The starting design is an antibody Fv modelled against helices of an antibiotic biosynthesis monooxygenase from Thermincola. All structures and binding outcomes here come from computation, not experiment.

Target: MIISIGRLVFKPGMEAKGLETVFENSALGAEQKGCLEATVLQNLDNPAEVLLISKWQDQVSYSNAITNLKRDPKARRLFLKVLPQLEKQPTYASYKILPT

Starting design: VH: DVQLQESGPSLVKPSQTLSLTCSVTGDFKHNWSWSWIRKFPGNRLEYMGYVGAVGLAEYNPSLKSRISITRDTSKNQYYLDLNSVTTEDTATYYCANSDLTYWGQGTLVTVSA VL: DIVLTQSPATLSVTPGNSVSLSCRASQSISSFLHWYQQKSHESPRLLIKYASTLESGIPSRFSGSGSGTDFTLSINSVETEDFGMYFCQQPLDDIYTFGGGTKLEIK

Co-folded model of the target and the binder:
Amino acid sequence: MIISIGRLVFKPGMEAKGLETVFENSALGAEQKGCLEATVLQNLDNPAEVLLISKWQDQVSYSNAITNLKRDPKARRLFLKVLPQLEKQPTYASYKILPT
Amino acid sequence: DVQLQESGPSLVKPSQTLSLTCSVTGDFKHNWSWSWIRKFPGNRLEYMGYVGAVGLAEYNPSLKSRISITRDTSKNQYYLDLNSVTTEDTATYYCANSDLTYWGQGTLVTVSA
Amino acid sequence: DIVLTQSPATLSVTPGNSVSLSCRASQSISSFLHWYQQKSHESPRLLIKYASTLESGIPSRFSGSGSGTDFTLSINSVETEDFGMYFCQQPLDDIYTFGGGTKLEIK
């Protein structure tokens, strides 16, 4: 299982518009084959910071989803829409779930 | 599989507010945006606007002074209010998801004295 | 404001023949054009997304082509269930617009 975490920080005054764009992007990601969960978290101490968290069945499904989204016209439009709403460039990382 | 159902009055008098409800069931997500569309006599479609996951709405400029689209997330219901209606607002009203892939059945609203 | 112009307004066809419906945009919309079918007393049904991608469950006799400003919906070997209204729609702007529609009717 793979967890993807994207971190976005919105410009002052863009938090609500940014969240709307992020929710549309999260919904598009959730439609991809192998996506088990998609969640948007807001930092309680800094409402301008959000995390996009998605859970994927395996690394293959995650890699396929990234390839599909890079080609998807809607995904590219949403990315271009969110860029001017951000204080800084978003960061993304992927993680495997370790046994506990 | 997502189902949408419009409900509200079928007859509204001129100058009143047209109020419709969209109820959503099935495999939808709470972060989806929801749209209202209407079809006039003569088969012209007009996109009226949408409401997003955080409650922000965007409206067709032709309706901006008269329209309100809101949501109640706890009820999975989405609302259209159109103020100061005239006979030209007679149409079939649809709700849909933002991609316009799931549509309600539509409800005919007649504006008549 | 992006205006979509559909032609012809009405198209009469004998079942089994093929037809093409036109949609023209007032400015380039790249591939951001969808096609819908609406039969009497039904809601619109998505046929083609992003100019040429067939929606799941739609018969392969439907196809779409075009980019920029000129788009075409083609129906090979029209069946009796295909008669009704056809609309193009642009999803490029936040506020969508539709074409005026083409009525496909039996000749």

Residues are numbered sequentially along each chain. The heavy-chain CDR-H2 loop lies over target Ala16, Lys17, Leu19 and Phe23, with its backbone hydrogen-bonded to target Glu20. Heavy-chain Asp99 pairs with target Lys74 but sits near the like-charged target Glu31. Light-chain Phe32 and Tyr50 rest against target Pro73, and light-chain Asp94 forms salt bridges with target Arg77 and Lys81. Each mutant is compared with the template, the best design up to that point.

## Mutant 1

What happens with heavy-chain His30Ile/Val54Ile and light-chain Phe32Tyr?

Result: The set is expected to help and becomes the template. The larger Ile54 keeps valine's contacts with target Leu19, Glu20 and Phe23 and also reaches Ala16. Tyr32 still packs against target Pro73 and Arg77, adding a hydrogen bond to the Pro73 backbone. Position 30 has no steady contact either way. Fuller packing and the added hydroxyl may both contribute.

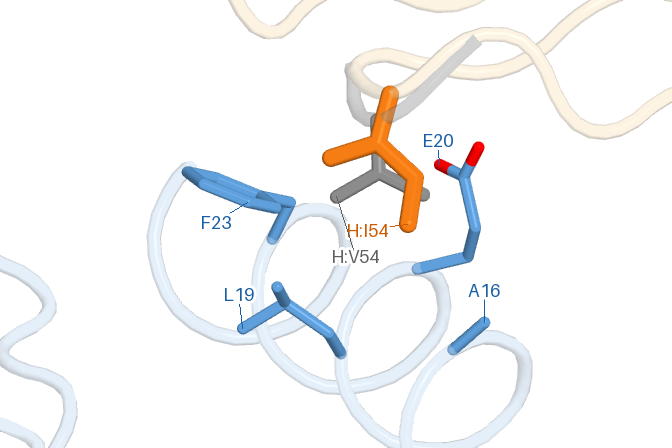
Heavy-chain Val54Ile beside target Ala16, Leu19, Glu20 and Phe23, with the old side chain gray, the new one orange and the target blue. Here and below, any dashes link polar atoms that lie close in one sampled model; the text goes by what most predictions agree on, which may be fewer bonds.

## Mutant 2

How do heavy-chain Leu56Met and light-chain Tyr32Thr/Tyr50Phe fare?

Result: They are expected to hurt badly, and no reliable pose emerges. In the template, Leu56 touches target Ala16 and Glu20, while both tyrosines lean on target Pro73. Threonine may be too short to replace a ring, though the other edits could share the blame.

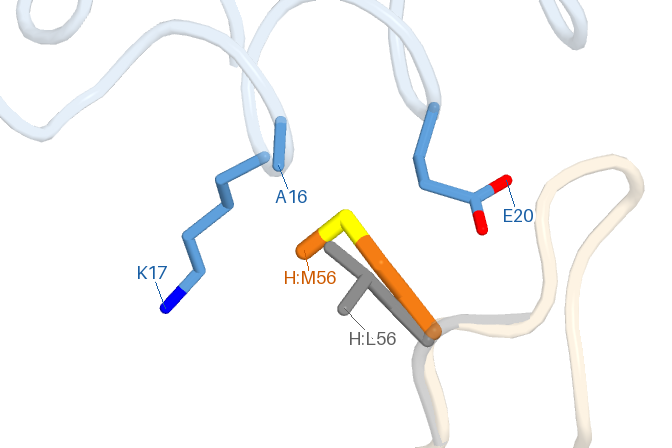
Heavy-chain Leu56Met, overlaid on the template's pose, near target Ala16, Lys17 and Glu20.

## Mutant 3

What comes of heavy-chain Asn31Thr/Leu56Val/Asp99Lys?

Result: This mutant is expected to help, and its edits are carried forward. Lys99 gives up aspartate's salt bridge to target Lys74 and pairs with target Glu31, turning a likely repulsion into attraction. Thr31 stays against target Phe23, and Val56 adds target Lys17 to its packing.

The light chain shifts too: Tyr32 moves its hydrogen bond from target Pro73 to Asp72, Ser30 meets Pro73, Tyr50 leaves it, and Leu92 loses its backbone bond to target Arg77. The charge reversal is a plausible cause of the gain, but is not tested alone.

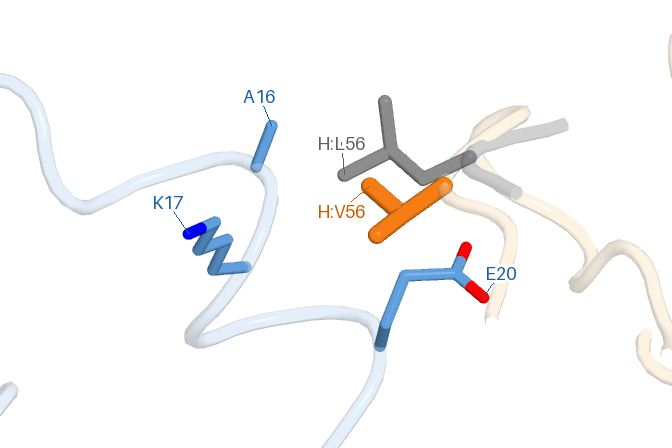
Heavy-chain Leu56Val with target Ala16, Lys17 and Glu20.

## Mutant 4

What do heavy-chain Gly55Arg and light-chain Tyr50Trp/Asp94Gln do?

Result: They are expected to hurt severely, leaving the docking uncertain. Arginine may crowd the loop where Gly55 grazes target Glu20. Trp50 lacks the hydroxyl of Tyr50, which in this template hydrogen-bonds to target Glu31. Gln94 removes a negative charge near target Glu24, but also the charge that pairs with target Lys81.

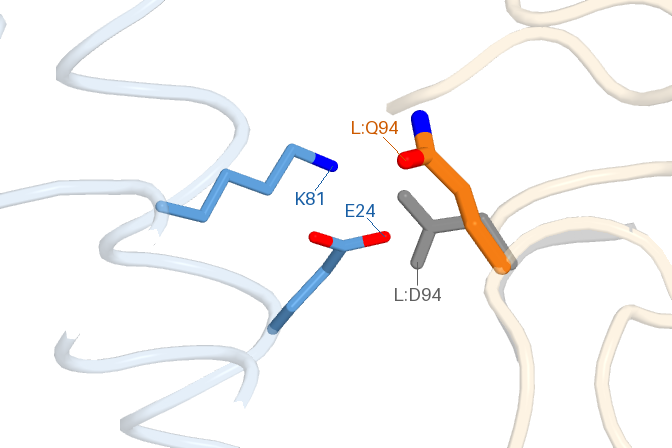
Light-chain Asp94Gln, overlaid on the template's pose, near target Glu24 and Lys81.

## Mutant 5

What follows from heavy-chain Tyr50Phe/Glu58Lys and light-chain Tyr32His?

Result: Together they are expected to hurt a great deal. His32 preserves tyrosine's contacts with target Asp72, Pro73 and Lys74, but Phe50 loses the hydrogen bond to target Glu24. Lys58 makes no steady contact and may be repelled by target Lys81, which Glu58 brushed. Heavy-chain Val56 also leaves target Lys17, and light-chain Leu92 loses a backbone bond to target Lys74.

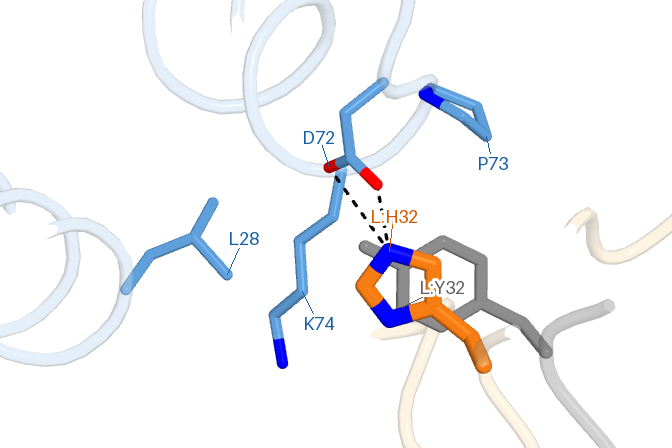
Light-chain Tyr32His among target Leu28, Asp72, Pro73 and Lys74.

## Mutant 6

How does the design respond to heavy-chain Ala53Phe/Ile54His/Lys99His?

Result: These edits are expected to hurt sharply, with no dependable pose. Ala53 and Ile54 pack against target Phe23 while their backbone binds target Glu20, and rings may not fit that arrangement. Histidine, mostly neutral, is also an unlikely substitute for Lys99 in the salt bridge to target Glu31.

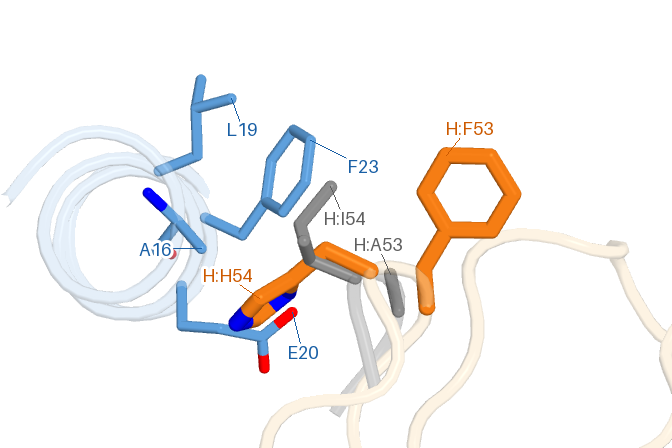
Heavy-chain Ala53Phe/Ile54His, overlaid on the template's pose, near target Ala16, Leu19, Glu20 and Phe23.

## Mutant 7

What is the effect of light-chain Tyr32Trp/Leu92Arg/Asp94Ser?

Result: The combination is expected to hurt badly and cannot be placed with confidence. Trp32 may be too bulky for tyrosine's spot by target Asp72. Arg92 brings positive charge where leucine lay against target Lys74 and Arg77, and Ser94 cannot form a salt bridge with target Lys81. Both probably suit this basic stretch poorly.

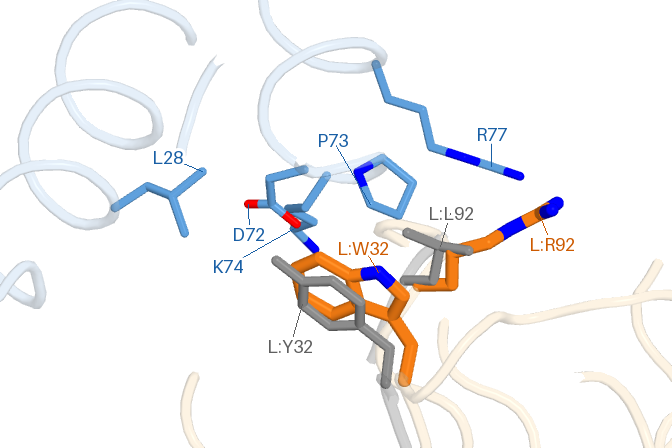
Light-chain Tyr32Trp/Leu92Arg, overlaid on the template's pose, near target Leu28, Asp72, Pro73, Lys74 and Arg77.

## Mutant 8

Where do heavy-chain Tyr50Ile and light-chain Ser30Thr/Asp93Glu lead?

Result: They are expected to hurt. Ile50 loses the hydrogen bond to target Glu24, and Glu93 only skims target Arg77, where aspartate made a salt bridge. The same charge on a longer side chain seems not to be enough. Thr30 still touches target Pro73, while light-chain Leu92 switches its backbone bond from target Lys74 to Arg77.

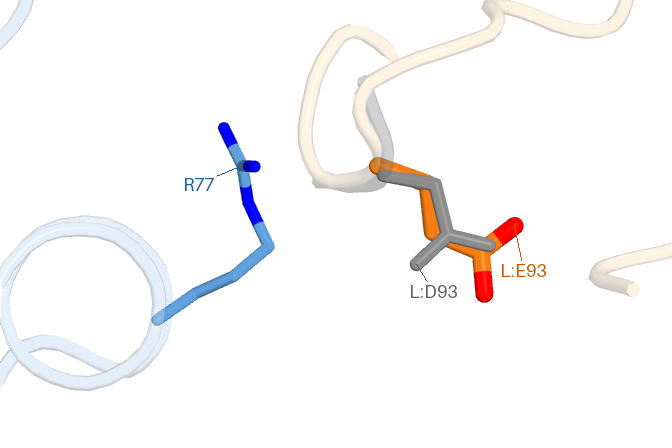
Light-chain Asp93Glu beside target Arg77.

## Mutant 9

What happens with heavy-chain Gly55His and light-chain Tyr32Val/Leu92Ser?

Result: The mutant is expected to hurt greatly, and its pose is unresolved. Val32 cannot supply tyrosine's hydrogen bond to target Asp72, and Ser92 offers less surface than leucine to target Pro73, Lys74 and Arg77. His55 adds bulk near target Glu20. Any of these could be responsible.

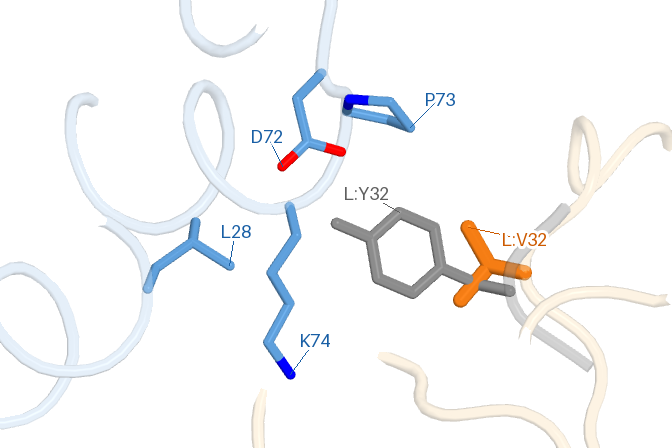
Light-chain Tyr32Val, overlaid on the template's pose, near target Leu28, Asp72, Pro73 and Lys74.

## Mutant 10

How does heavy-chain Gly55Pro/Val56Gln fare?

Result: The pair is expected to hurt severely, giving no trustworthy pose. Proline restricts the backbone and lacks an amide hydrogen, which may disturb the loop at target Glu20. Glutamine puts a flexible, polar side chain where valine packed against target Ala16, Lys17 and Glu20.

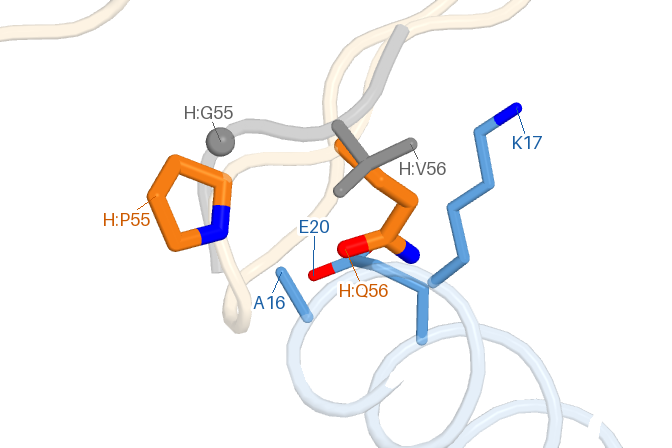
Heavy-chain Gly55Pro/Val56Gln, overlaid on the template's pose, near target Ala16, Lys17 and Glu20.

## Mutant 11

What does light-chain Ser30Gly/Asp94Glu do?

Result: It is expected to make little difference, so the template stays. Glu94, like aspartate, pairs with target Lys81 while sitting near target Glu24. Gly30 drops the contact with target Pro73, and light-chain Leu92 loses its backbone bond to target Lys74, suggesting that neither interaction is essential.

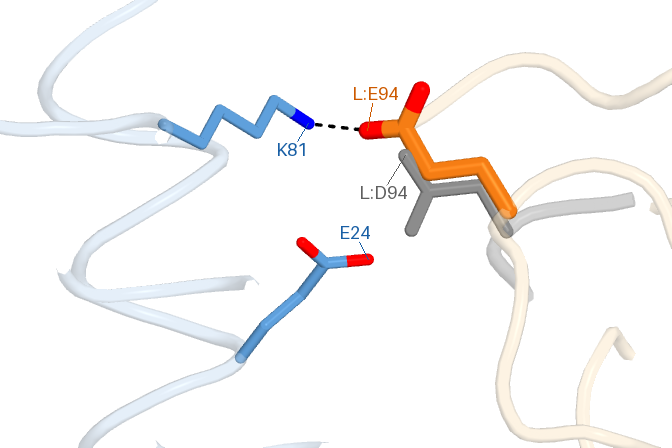
Light-chain Asp94Glu with target Glu24 and Lys81.

## Mutant 12

What comes of heavy-chain Gly52Glu with light-chain Asp93Glu?

Result: This pairing is expected to hurt badly, and no convincing pose is found. Gly52 lies just at the edge of target Glu20, so glutamate brings both bulk and like charge. Glu93 puts the salt bridge to target Arg77 at risk, but mutant 8 kept a pose with it, making Glu52 the stronger suspect.

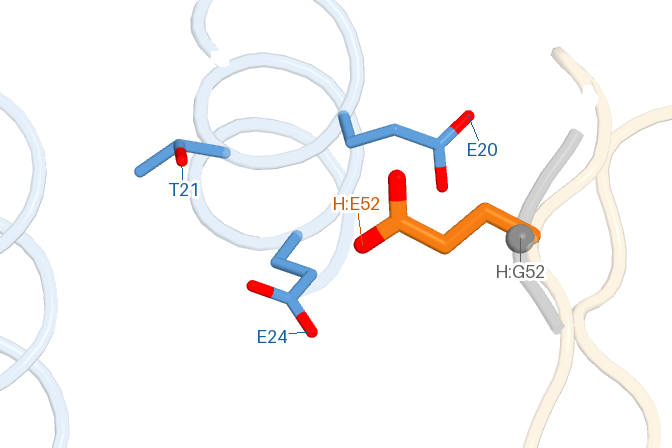
Heavy-chain Gly52Glu, overlaid on the template's pose, near target Glu20, Thr21 and Glu24.

## Mutant 13

What follows from heavy-chain Gly55Ser and light-chain Pro91Asp?

Result: The edits are expected to hurt. Asp91 keeps the backbone bond to target Lys74 and adds a salt bridge to it, while Ser55, like glycine, only grazes target Glu20. Light-chain Tyr32 slips off target Pro73, and light-chain Leu92 loses its bond to Lys74. These contacts do not clearly explain the decline, though the loop may need glycine's flexibility.

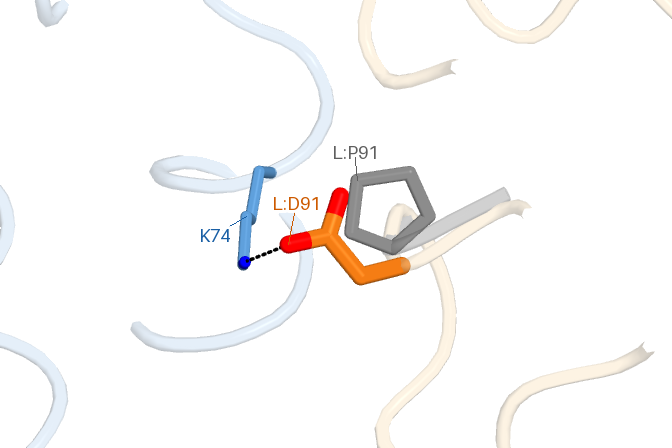
Light-chain Pro91Asp beside target Lys74.

## Mutant 14

How do heavy-chain Ile54Met and light-chain Tyr32Phe/Pro91Ala fare?

Result: They are expected to hurt sharply, with no reliable docking. Methionine may fit target Leu19 and Phe23 less snugly than branched isoleucine. Phe32 cannot hydrogen-bond to target Asp72, although the starting design held a pose with it. Ala91 could in principle keep the backbone bond to target Lys74, so the cause remains unclear.

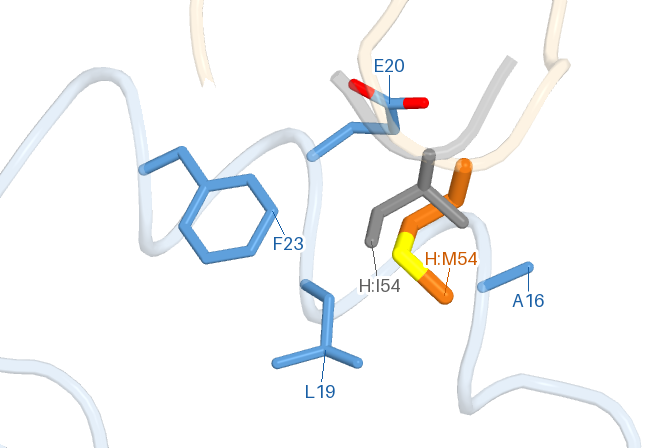
Heavy-chain Ile54Met with target Ala16, Leu19, Glu20 and Phe23.

## Mutant 15

What is the effect of heavy-chain Glu58Tyr and light-chain Pro91Ser?

Result: These are expected to help, and the mutant becomes the template. Tyr58 packs against target Lys81, which glutamate hardly reached; an aromatic ring suits lysine's long carbon chain. Ser91 retains the backbone bond to target Lys74. Light-chain Tyr32 and Leu92 lose the same contacts as in mutant 13. The new packing may explain the gain, though neither edit is isolated.

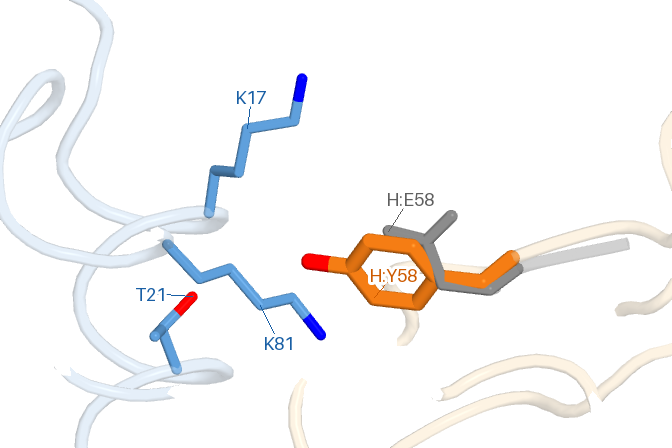
Heavy-chain Glu58Tyr near target Lys17, Thr21 and Lys81.

## Mutant 16

What happens with heavy-chain Gly52Ser/Tyr58Gln?

Result: The pair is expected to hurt greatly, and the pose becomes uncertain. Gln58 removes the ring that lay against target Lys81. Earlier templates held a pose without that ring, so even a small side chain at position 52, next to target Glu20, may be disruptive.

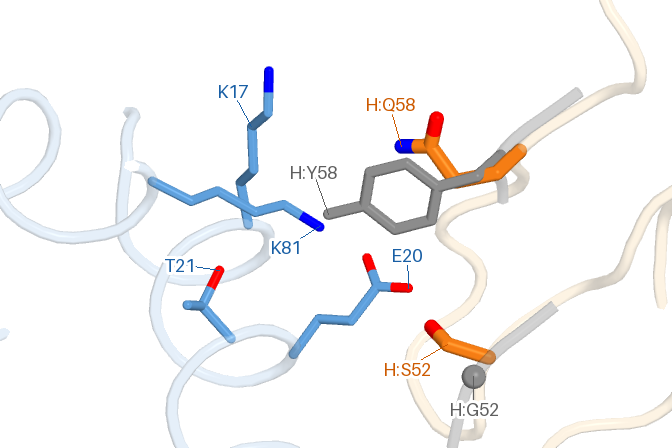
Heavy-chain Gly52Ser/Tyr58Gln, overlaid on the template's pose, near target Lys17, Glu20, Thr21 and Lys81.

## Mutant 17

What does heavy-chain Ala53Met/Tyr58Ala do?

Result: It is expected to hurt badly. Met53 makes the same contacts as alanine with target Glu20 and Phe23, while Ala58 no longer reaches target Lys81. Light-chain Asp93 loses its salt bridge to target Arg77, which hydrogen-bonds to light-chain Gln27 instead. The lost packing and charge pairing probably outweigh that new bond.

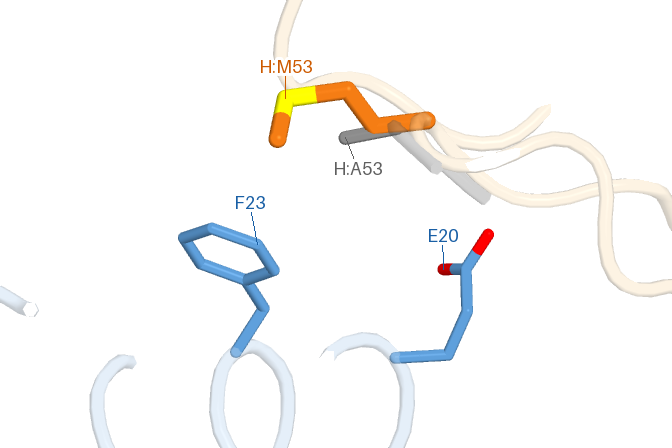
Heavy-chain Ala53Met with target Glu20 and Phe23.

## What the target wants

The best design is mutant 15, carrying heavy-chain His30Ile/Asn31Thr/Val54Ile/Leu56Val/Glu58Tyr/Asp99Lys and light-chain Phe32Tyr/Pro91Ser. It is predicted to bind far better than the start, with moderate confidence in the interface.

Final design: VH: DVQLQESGPSLVKPSQTLSLTCSVTGDFKITWSWSWIRKFPGNRLEYMGYVGAIGVAYYNPSLKSRISITRDTSKNQYYLDLNSVTTEDTATYYCANSKLTYWGQGTLVTVSA VL: DIVLTQSPATLSVTPGNSVSLSCRASQSISSYLHWYQQKSHESPRLLIKYASTLESGIPSRFSGSGSGTDFTLSINSVETEDFGMYFCQQSLDDIYTFGGGTKLEIK

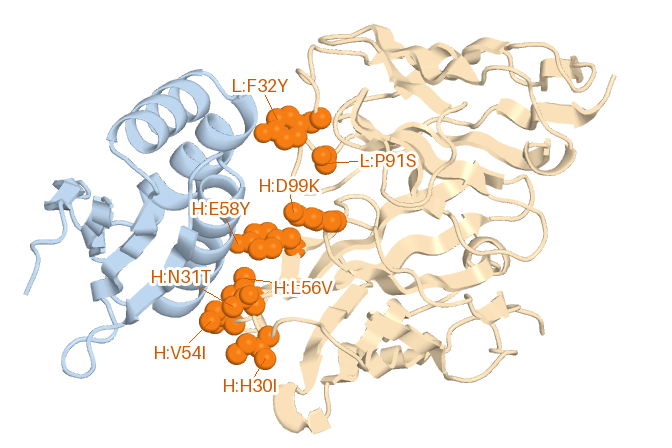
The whole final complex, with the target pale blue, the binder pale orange and side chains that differ from the start as orange spheres.

On the heavy chain, the predictions favor a compact CDR-H2 whose backbone binds target Glu20: glycines at 52 and 55, a small Ala53, and branched, nonpolar Ile54 and Val56 over the patch from target Ala16 to Phe23. They also favor Tyr50 hydrogen-bonding to target Glu24 and Lys81, Tyr58 packing against Lys81, and a positive Lys99 facing target Glu31.

On the light chain, they favor Tyr32 at target Asp72, a backbone bond from position 91 to target Lys74, and Leu92 along target Pro73, Lys74 and Arg77. The target's basic residues call for acids: Asp93 for Arg77, and aspartate or glutamate at 94 for Lys81.

Because edits come in groups, the warnings are inferences. The predictions argue against replacing the CDR-H2 glycines, enlarging heavy-chain Ala53, giving up the interface tyrosines, or placing positive charge beside target Lys74, Arg77 and Lys81.